# Interface substitutions in a minibinder against a Micrococcaceae PRC-barrel protein

The starting design was a 77-residue minibinder with three helices, modelled against a PRC-barrel domain-containing protein from Micrococcaceae. Every structure and effect reported here was computed rather than measured.

Target sequence: MGSGEGTPIAYTALTKGTPVISRSGRRFGSVHRVVDDPAGNILHGIVVDTKEGHRFVGRDLILKMTTTQVQCSLSDDDVDVLPPVPRARRRFALRVPRRTAGTGL

Starting design: QSSLFENIGQEGFTELADLFFEAAERYEKEGDPEALNEAYDNFYEASLVLYAKGKGSKEMNDYIREILEFLDKLEAQ

Predicted structure:
Amino acid sequence: MGSGEGTPIAYTALTKGTPVISRSGRRFGSVHRVVDDPAGNILHGIVVDTKEGHRFVGRDLILKMTTTQVQCSLSDDDVDVLPPVPRARRRFALRVPRRTAGTGL
Amino acid sequence: QSSLFENIGQEGFTELADLFFEAAERYEKEGDPEALNEAYDNFYEASLVLYAKGKGSKEMNDYIREILEFLDKLEAQ
């Protein structure tokens, strides 16, 4: 076995950007955020950044986590029905009242 | 563990979605982003709490999709 799969890790060592892989081995996204219970040290799941938006992958769907990837039990079709998550924090800017254009003053 | 979201359910989530759209309407009319930013942050965190508790639903997913579509509309302006 080569070193391409990485070394098994606890979820507390999982880093943002780690590839997330379907059951068939197809990458469908990357780790955006770990969802856990800090007081209890309990993993609930992860938020995955996919081309279709952010999706939640529950703990029961995670087969293993390593330094290089998170492998899930999802088929490629199952990825399409994952629960959506709102996009990560977005900041709306103050809209400045319009300056007078075209008046020539 | 005393956050409003610890005990959130579907009714509470719906109220947060309503607050988001109210804040979005005000932002479109008045340009003040503070209520909208706060409403979005609350909605985002509440969605994660519900998913973490295994309480996601089709209705919740539909609200999330509606809000995401609205955000895309705002960005297009």

The binder's second and third helices lay along a target loop rich in proline and arginine, from Pro83 to Arg95, and the first helix met that loop's far end. The second helix also reached target strand residues Arg33, His44 and Phe56. Each mutant was made from, and compared with, the best design so far, called the working design. All substitutions were in the binder.

## 1. Glu75 to Arg

Glu75, in the third helix, formed a salt bridge with target Arg90. With Arg there, the interface was predicted to bind worse. The mutant could not be placed confidently on the target. Charge reversal probably turned attraction to the arginine-rich loop into repulsion.

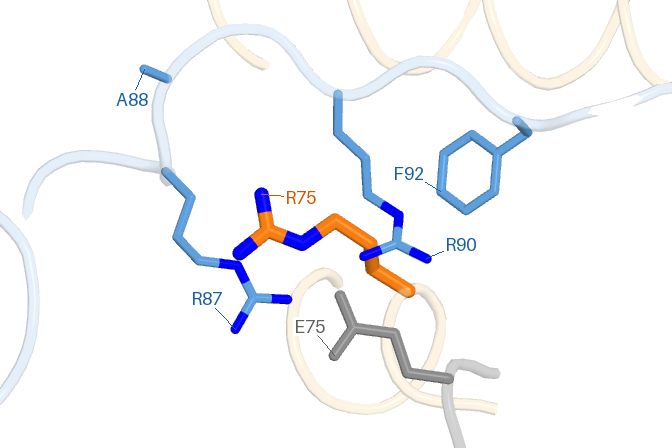
Glu75 to Arg overlaid on the earlier pose, with the old side chain gray, the new one orange, and target Arg87, Ala88, Arg90 and Phe92 blue. Throughout, dashed lines are the polar contacts of just the one model drawn; the text goes by what most predictions agree on, which may be fewer bonds.

## 2. Glu75 to Leu

The same partner of target Arg90 was replaced with uncharged Leu. The predicted advantage went to the working design, and the mutant's pose was again uncertain. Since a neutral residue also fell short, the negative charge itself probably mattered.

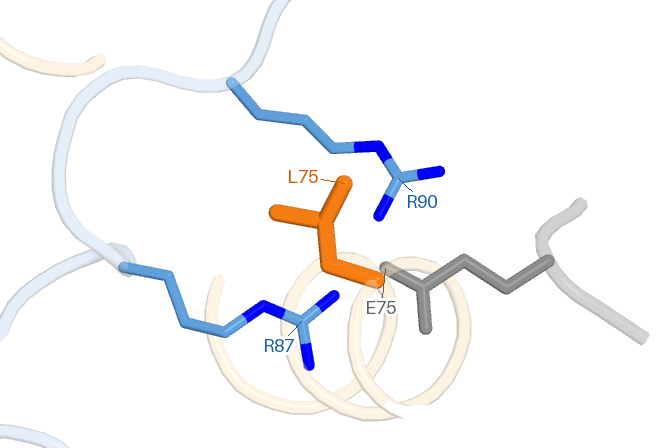
Glu75 to Leu overlaid on the earlier pose, near target Arg87 and Arg90.

## 3. Glu45 to Lys

Glu45, in the second helix, formed a salt bridge with target Arg33. The Lys substitution was about neutral for predicted affinity and was not kept. Lys45 found no steady partner, and binder Leu48 also lost contact with that arginine. This salt bridge apparently contributed little.

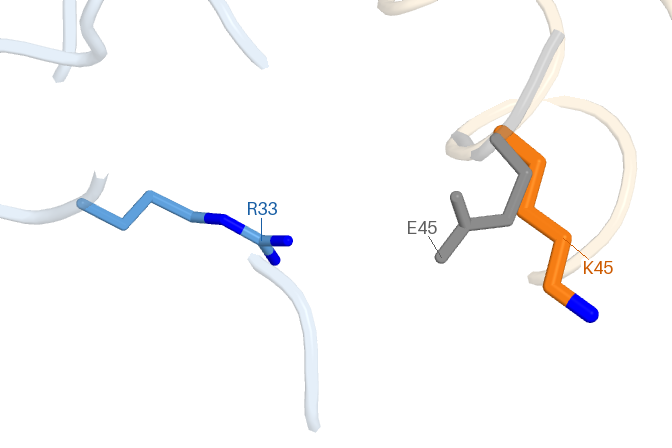
Glu45 to Lys beside target Arg33.

## 4. Tyr40 to Phe

Tyr40, in the second helix, lay against target Pro86 and Arg90 and hydrogen-bonded to the backbone of Arg87. Introducing Phe raised predicted affinity, and this mutant became the working design. Phe40 contacted target Pro86, Arg87 and Ala88, while binder Tyr44 lost the latter two. Removing the hydroxyl may have let the ring settle better against the loop, outweighing the lost hydrogen bond.

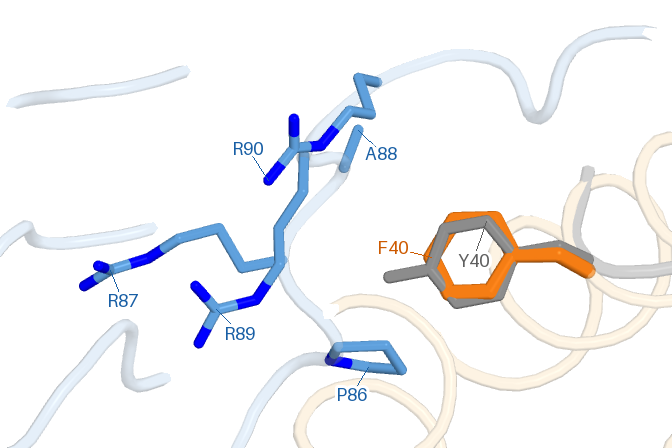
Tyr40 to Phe against target Pro86 through Arg90.

## 5. Leu68 to Ile

Leu68, in the third helix, rested on target Pro86. Ile seemed to favor complex formation strongly in the prediction and was carried forward. It still touched Pro86, but its neighbors shifted. Binder Phe40 traded target Ala88 for Arg89, which binder Leu71 also reached. Binder Tyr44 lost its hydrogen bond to target Arg33, and binder Ser47 left Pro86. Branching closer to the backbone may have reseated the loop, although the contacts did not explain so large a gain.

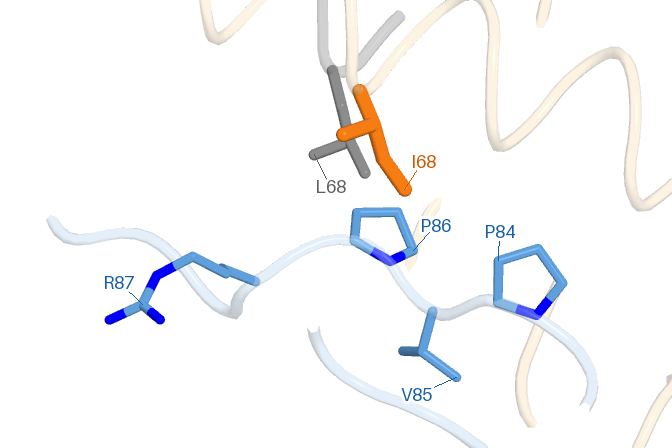
Leu68 to Ile beside target Pro84 through Arg87.

## 6. Gly31 to Gln

Gly31, in the loop after the first helix, made a backbone-to-backbone hydrogen bond with target Arg95. With Gln swapped in, the mutant was predicted to bind much like the working design, which was retained. Gln31 only grazed target Leu94, and binder Glu75 lost a contact with target Arg89. The hydrogen bond appeared dispensable on its own.

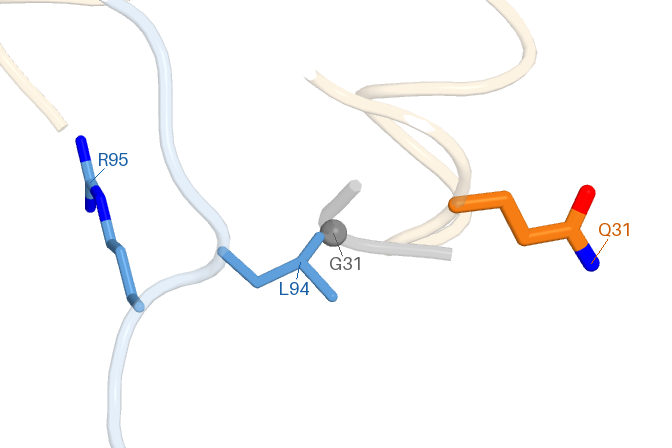
Gly31 to Gln near target Leu94 and Arg95.

## 7. Pro33 to Ser and Leu74 to Val

Pro33, in the second helix, contacted target Phe92, Ala93 and Leu94, while Leu74, in the third, touched Phe92. The Ser and Val mutant was predicted to bind worse. Ser33 no longer reached Leu94, whereas Val74 kept Phe92. Reduced nonpolar packing was a plausible cause, but the two effects could not be separated.

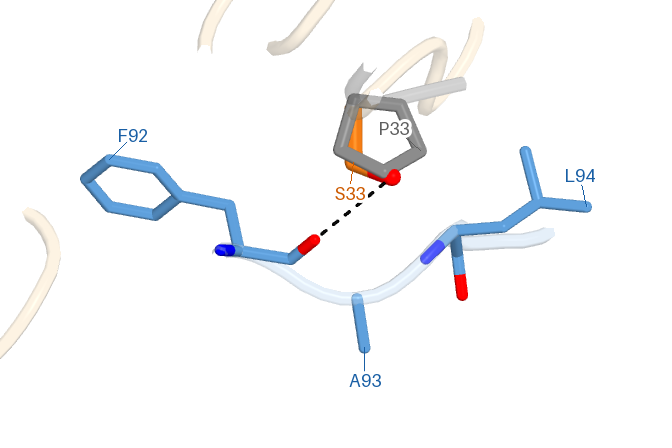
Pro33 to Ser against target Phe92, Ala93 and Leu94.

## 8. Tyr51 to Leu

Tyr51, in the second helix, contacted target Phe56, Pro83, Pro84 and Val85 and hydrogen-bonded to the Pro84 backbone. Against Leu, the working design held the predicted advantage. Leu51 kept only Phe56 and Pro83. New contacts from binder Ala52 to target His44 and binder Asn61 to target Pro83 did not compensate. Tyrosine's reach and hydroxyl probably helped it span strand and loop.

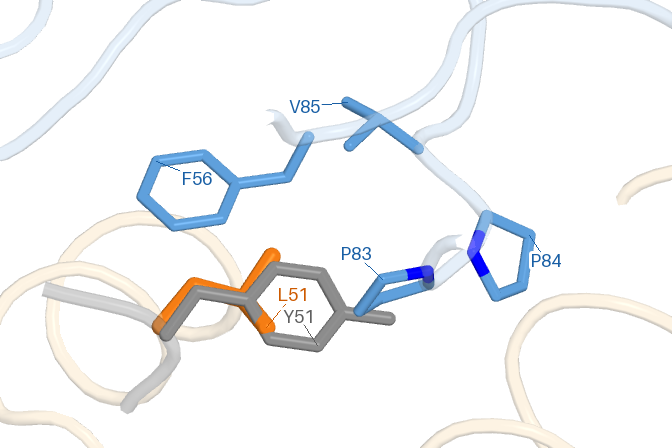
Tyr51 to Leu among target Phe56, Pro83, Pro84 and Val85.

## 9. Leu48 to Val

Leu48, in the second helix, by then contacted target Arg33, Val47 and Val85. The Val substitution sharply reduced predicted affinity. Val48 touched only target Val35, so it was probably too short to fill the space between the strands and the loop.

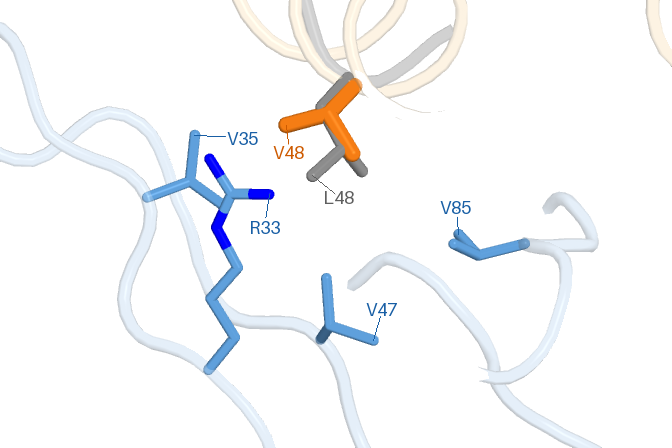
Leu48 to Val among target Arg33, Val35, Val47 and Val85.

## 10. Pro33 to Arg

Binder Pro33, which lay against target Phe92, Ala93 and Leu94, was changed to Arg. This greatly lowered predicted affinity. The new side chain touched the same residues, but binder Tyr27 lost its hydrogen bond to target Ala93, and both Tyr27 and Gly31 lost target Arg95. Compact, rigid proline probably held this corner in shape, as Arg, and perhaps Ser earlier, could not.

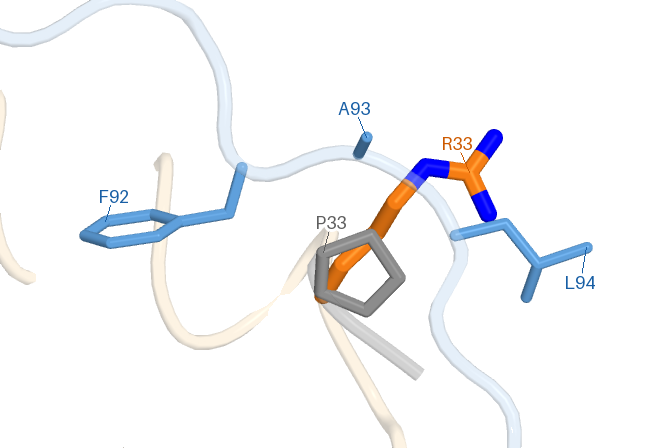
Pro33 to Arg against target Phe92, Ala93 and Leu94.

## 11. Gln1 to Asn and Glu45 to Lys

Gln1, at the binder's N-terminus, touched target Pro38, and Glu45 paired with target Arg33. Together, Asn and Lys seemed to disfavor complex formation strongly, and no reliable pose was predicted. Lys45 alone had been neutral in an earlier working design, so the loss could have reflected Asn1, the combination or the changed background.

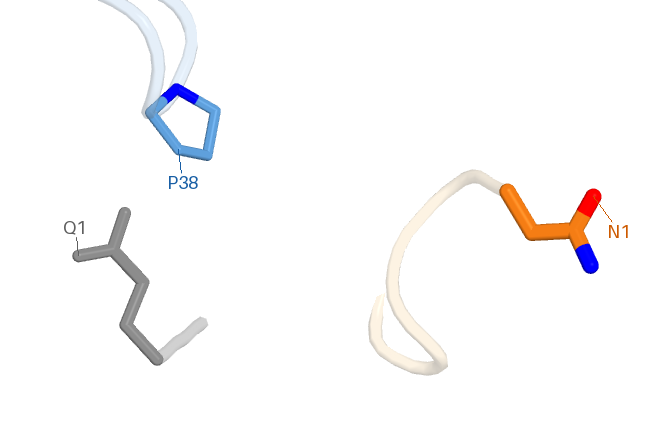
Gln1 to Asn overlaid on the earlier pose, near target Pro38.

## 12. Tyr27 to Val and Ser47 to Tyr

Tyr27, in the first helix, contacted target Phe92 and Arg95 and hydrogen-bonded to the Ala93 backbone. Ser47, in the second, had no steady target contact. With Val and Tyr swapped in, the mutant was predicted to be a much weaker binder, and its placement was uncertain. Losing the ring at 27, adding bulk at 47, or both may have been responsible.

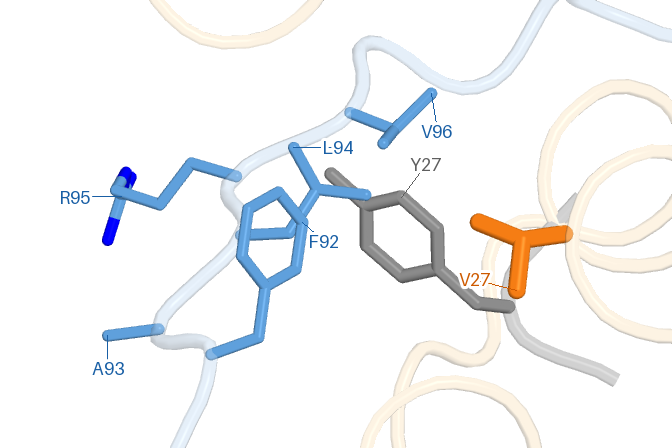
Tyr27 to Val beside target Phe92 through Val96.

## 13. Tyr51 to Ile

Tyr51, which linked target Phe56 to the Pro83 to Val85 stretch, was replaced with Ile. The interface was predicted to bind far worse. Ile51 retained only Phe56, and a new salt bridge between binder Asp72 and target Arg89 did not offset the loss. Across Tyr, Leu and Ile, predicted binding fell as contact with the loop shrank.

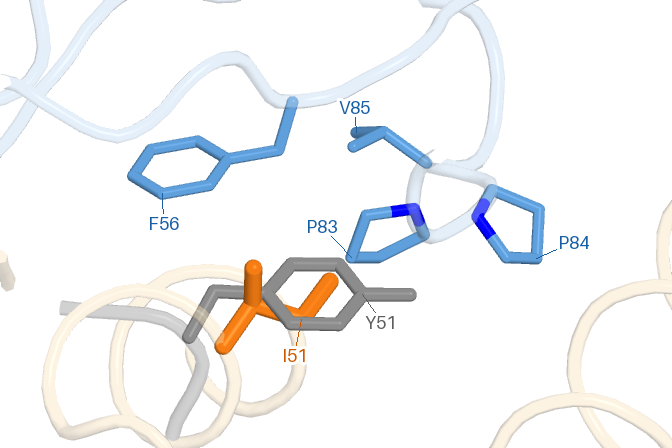
Tyr51 to Ile among target Phe56, Pro83, Pro84 and Val85.

## 14. Pro33 to Val and Leu48 to Phe

Binder Pro33 contacted target Phe92 through Leu94, and Leu48 contacted target Arg33, Val47 and Val85. Against the Val and Phe mutant, the working design had a large predicted advantage. The mutant lacked a dependable pose. Phe may have crowded its site, or Val may have unsettled the proline's corner, but neither was tested alone.

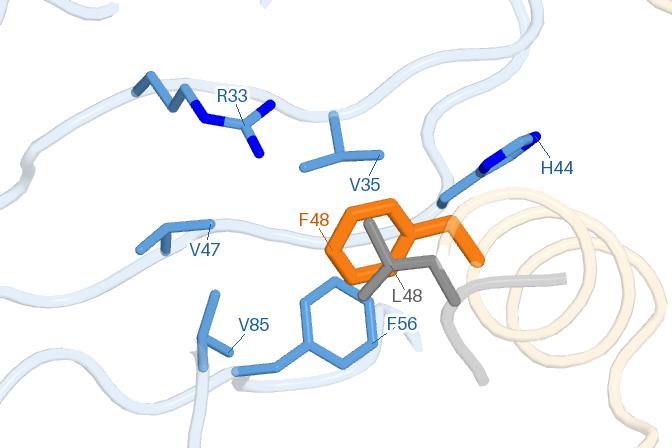
Leu48 to Phe among target Arg33, Val35, His44, Val47, Phe56 and Val85.

## 15. Phe40 to Tyr

Phe40, then resting on target Pro86 and Arg89, was returned to Tyr. The substitution greatly reduced predicted affinity. Tyr40 regained the hydrogen bond to the target's Arg87 backbone and touched Pro86 and Phe92, but lost Arg89. As in mutant 4, the hydroxyl appeared to impose a less favorable fit despite its hydrogen bond.

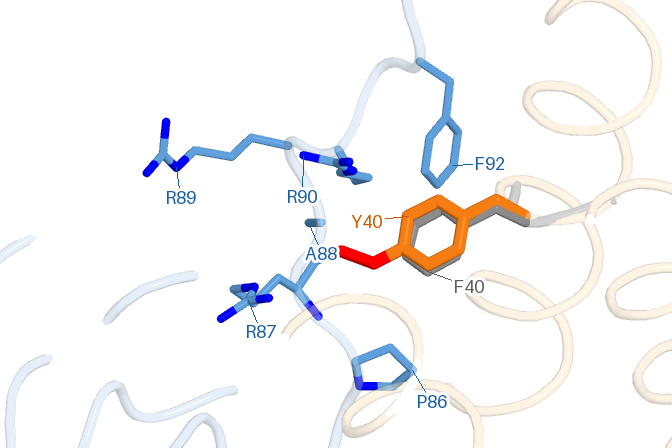
Phe40 to Tyr against target Pro86 through Arg90 and Phe92.

## 16. Asn61 to Val and Leu71 to Ile

In the third helix, Asn61 touched target Pro84, and Leu71 touched target Arg89 and Phe92. Introducing Val and Ile raised predicted affinity, and both entered the working design. Each kept its partners. Binder Tyr27 gained packing against target Ala93 and Phe40 gained target Phe92, while binder Glu75 lost packing against target Arg89. Val may have suited the nonpolar proline ring better than Asn, although neither substitution could be credited separately.

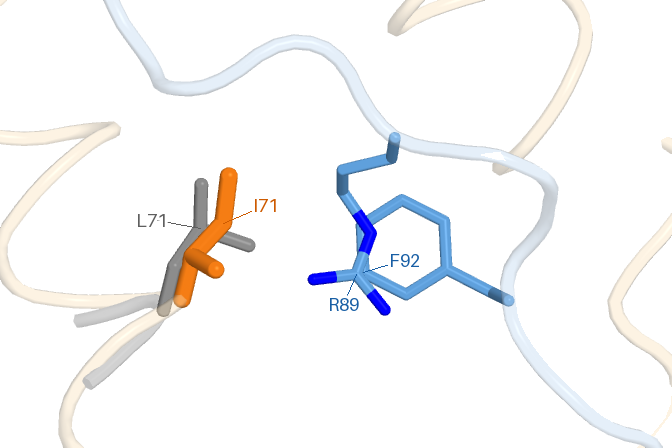
Leu71 to Ile beside target Arg89 and Phe92.

## 17. Val61 to Ala

Val61, resting on target Pro84, was shortened to Ala. In the prediction, this seemed to disfavor complex formation. Ala61 still touched Pro84. Binder Phe43 gained target Pro86 and Ile64 gained target Val85, but Phe40 lost target Phe92. A lone methyl group probably covered the proline less well.

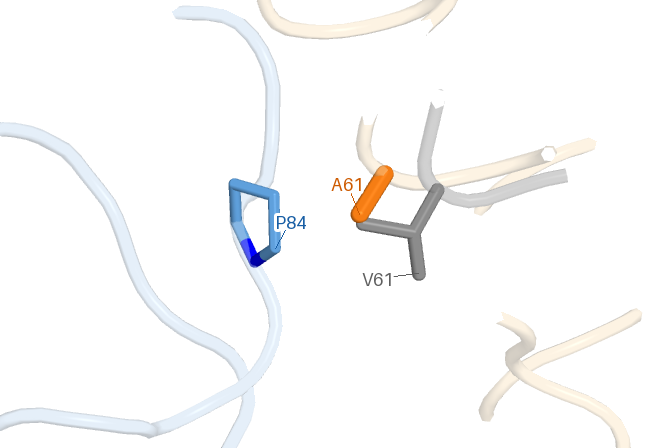
Val61 to Ala beside target Pro84.

## 18. Ile64 to Val

Ile64, in the third helix, contacted target Pro84 and Pro86. With Val swapped in, predicted binding was about the same, and Ile was retained. Val64 reached both prolines, suggesting that the extra carbon added little.

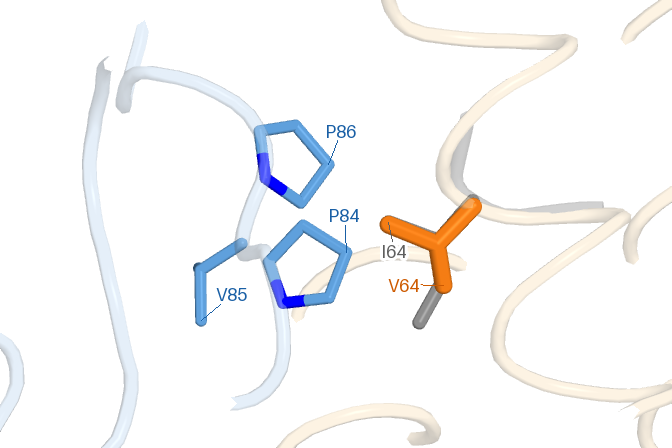
Ile64 to Val against target Pro84, Val85 and Pro86.

## 19. Leu4 to Lys and Ala17 to Gly

Neither Leu4, in the N-terminal loop, nor Ala17, in the first helix, made steady contact with the target. The Lys and Gly mutant was predicted to bind no differently and was not kept. Both positions stayed off the interface, which probably explained the tolerance, although binder Ile68 gained a contact with target Val85.

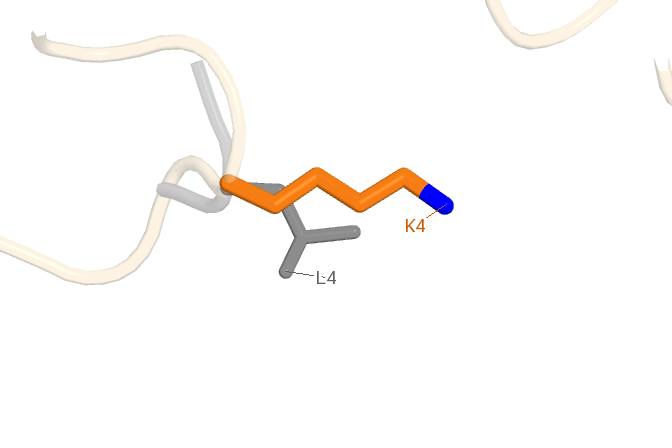
Leu4 to Lys, with no target residue close enough to be drawn.

## The best design and what the target favors

Mutant 16 was the best design overall, carrying Tyr40 to Phe, Asn61 to Val, Leu68 to Ile and Leu71 to Ile. Its interface was modelled with confidence, and it was predicted to bind far better than the starting design.

Final design: QSSLFENIGQEGFTELADLFFEAAERYEKEGDPEALNEAFDNFYEASLVLYAKGKGSKEMVDYIREIIEFIDKLEAQ

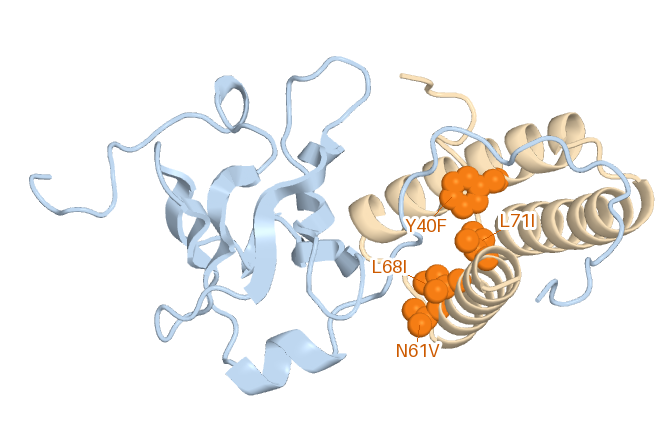
The final complex, with the target pale blue, the binder pale orange and the side chains that differ from the start as orange spheres.

The predictions favored close nonpolar packing along the target's loop. Target Pro84 and Pro86 were best covered by binder Phe40 and Ile68, with Val rather than Ala at 61 and either Ile or Val at 64. Binder Leu48 and Tyr51 had the reach to join that loop to the target's strands. Around target Phe92, the favored arrangement kept binder Pro33, alongside Tyr27, Ile71 and Leu74, though those three were changed only in pairs with other positions.

Charge was favored selectively. An acid at binder position 75, which ended up paired with target Arg87 and Arg89, appeared important, whereas the salt bridge from binder Glu45 did not when removed alone. The predictions argued against a hydroxyl on the ring at 40, Val at 48, aliphatic replacements for Tyr51, Arg at binder position 33, and loss of the negative charge at 75.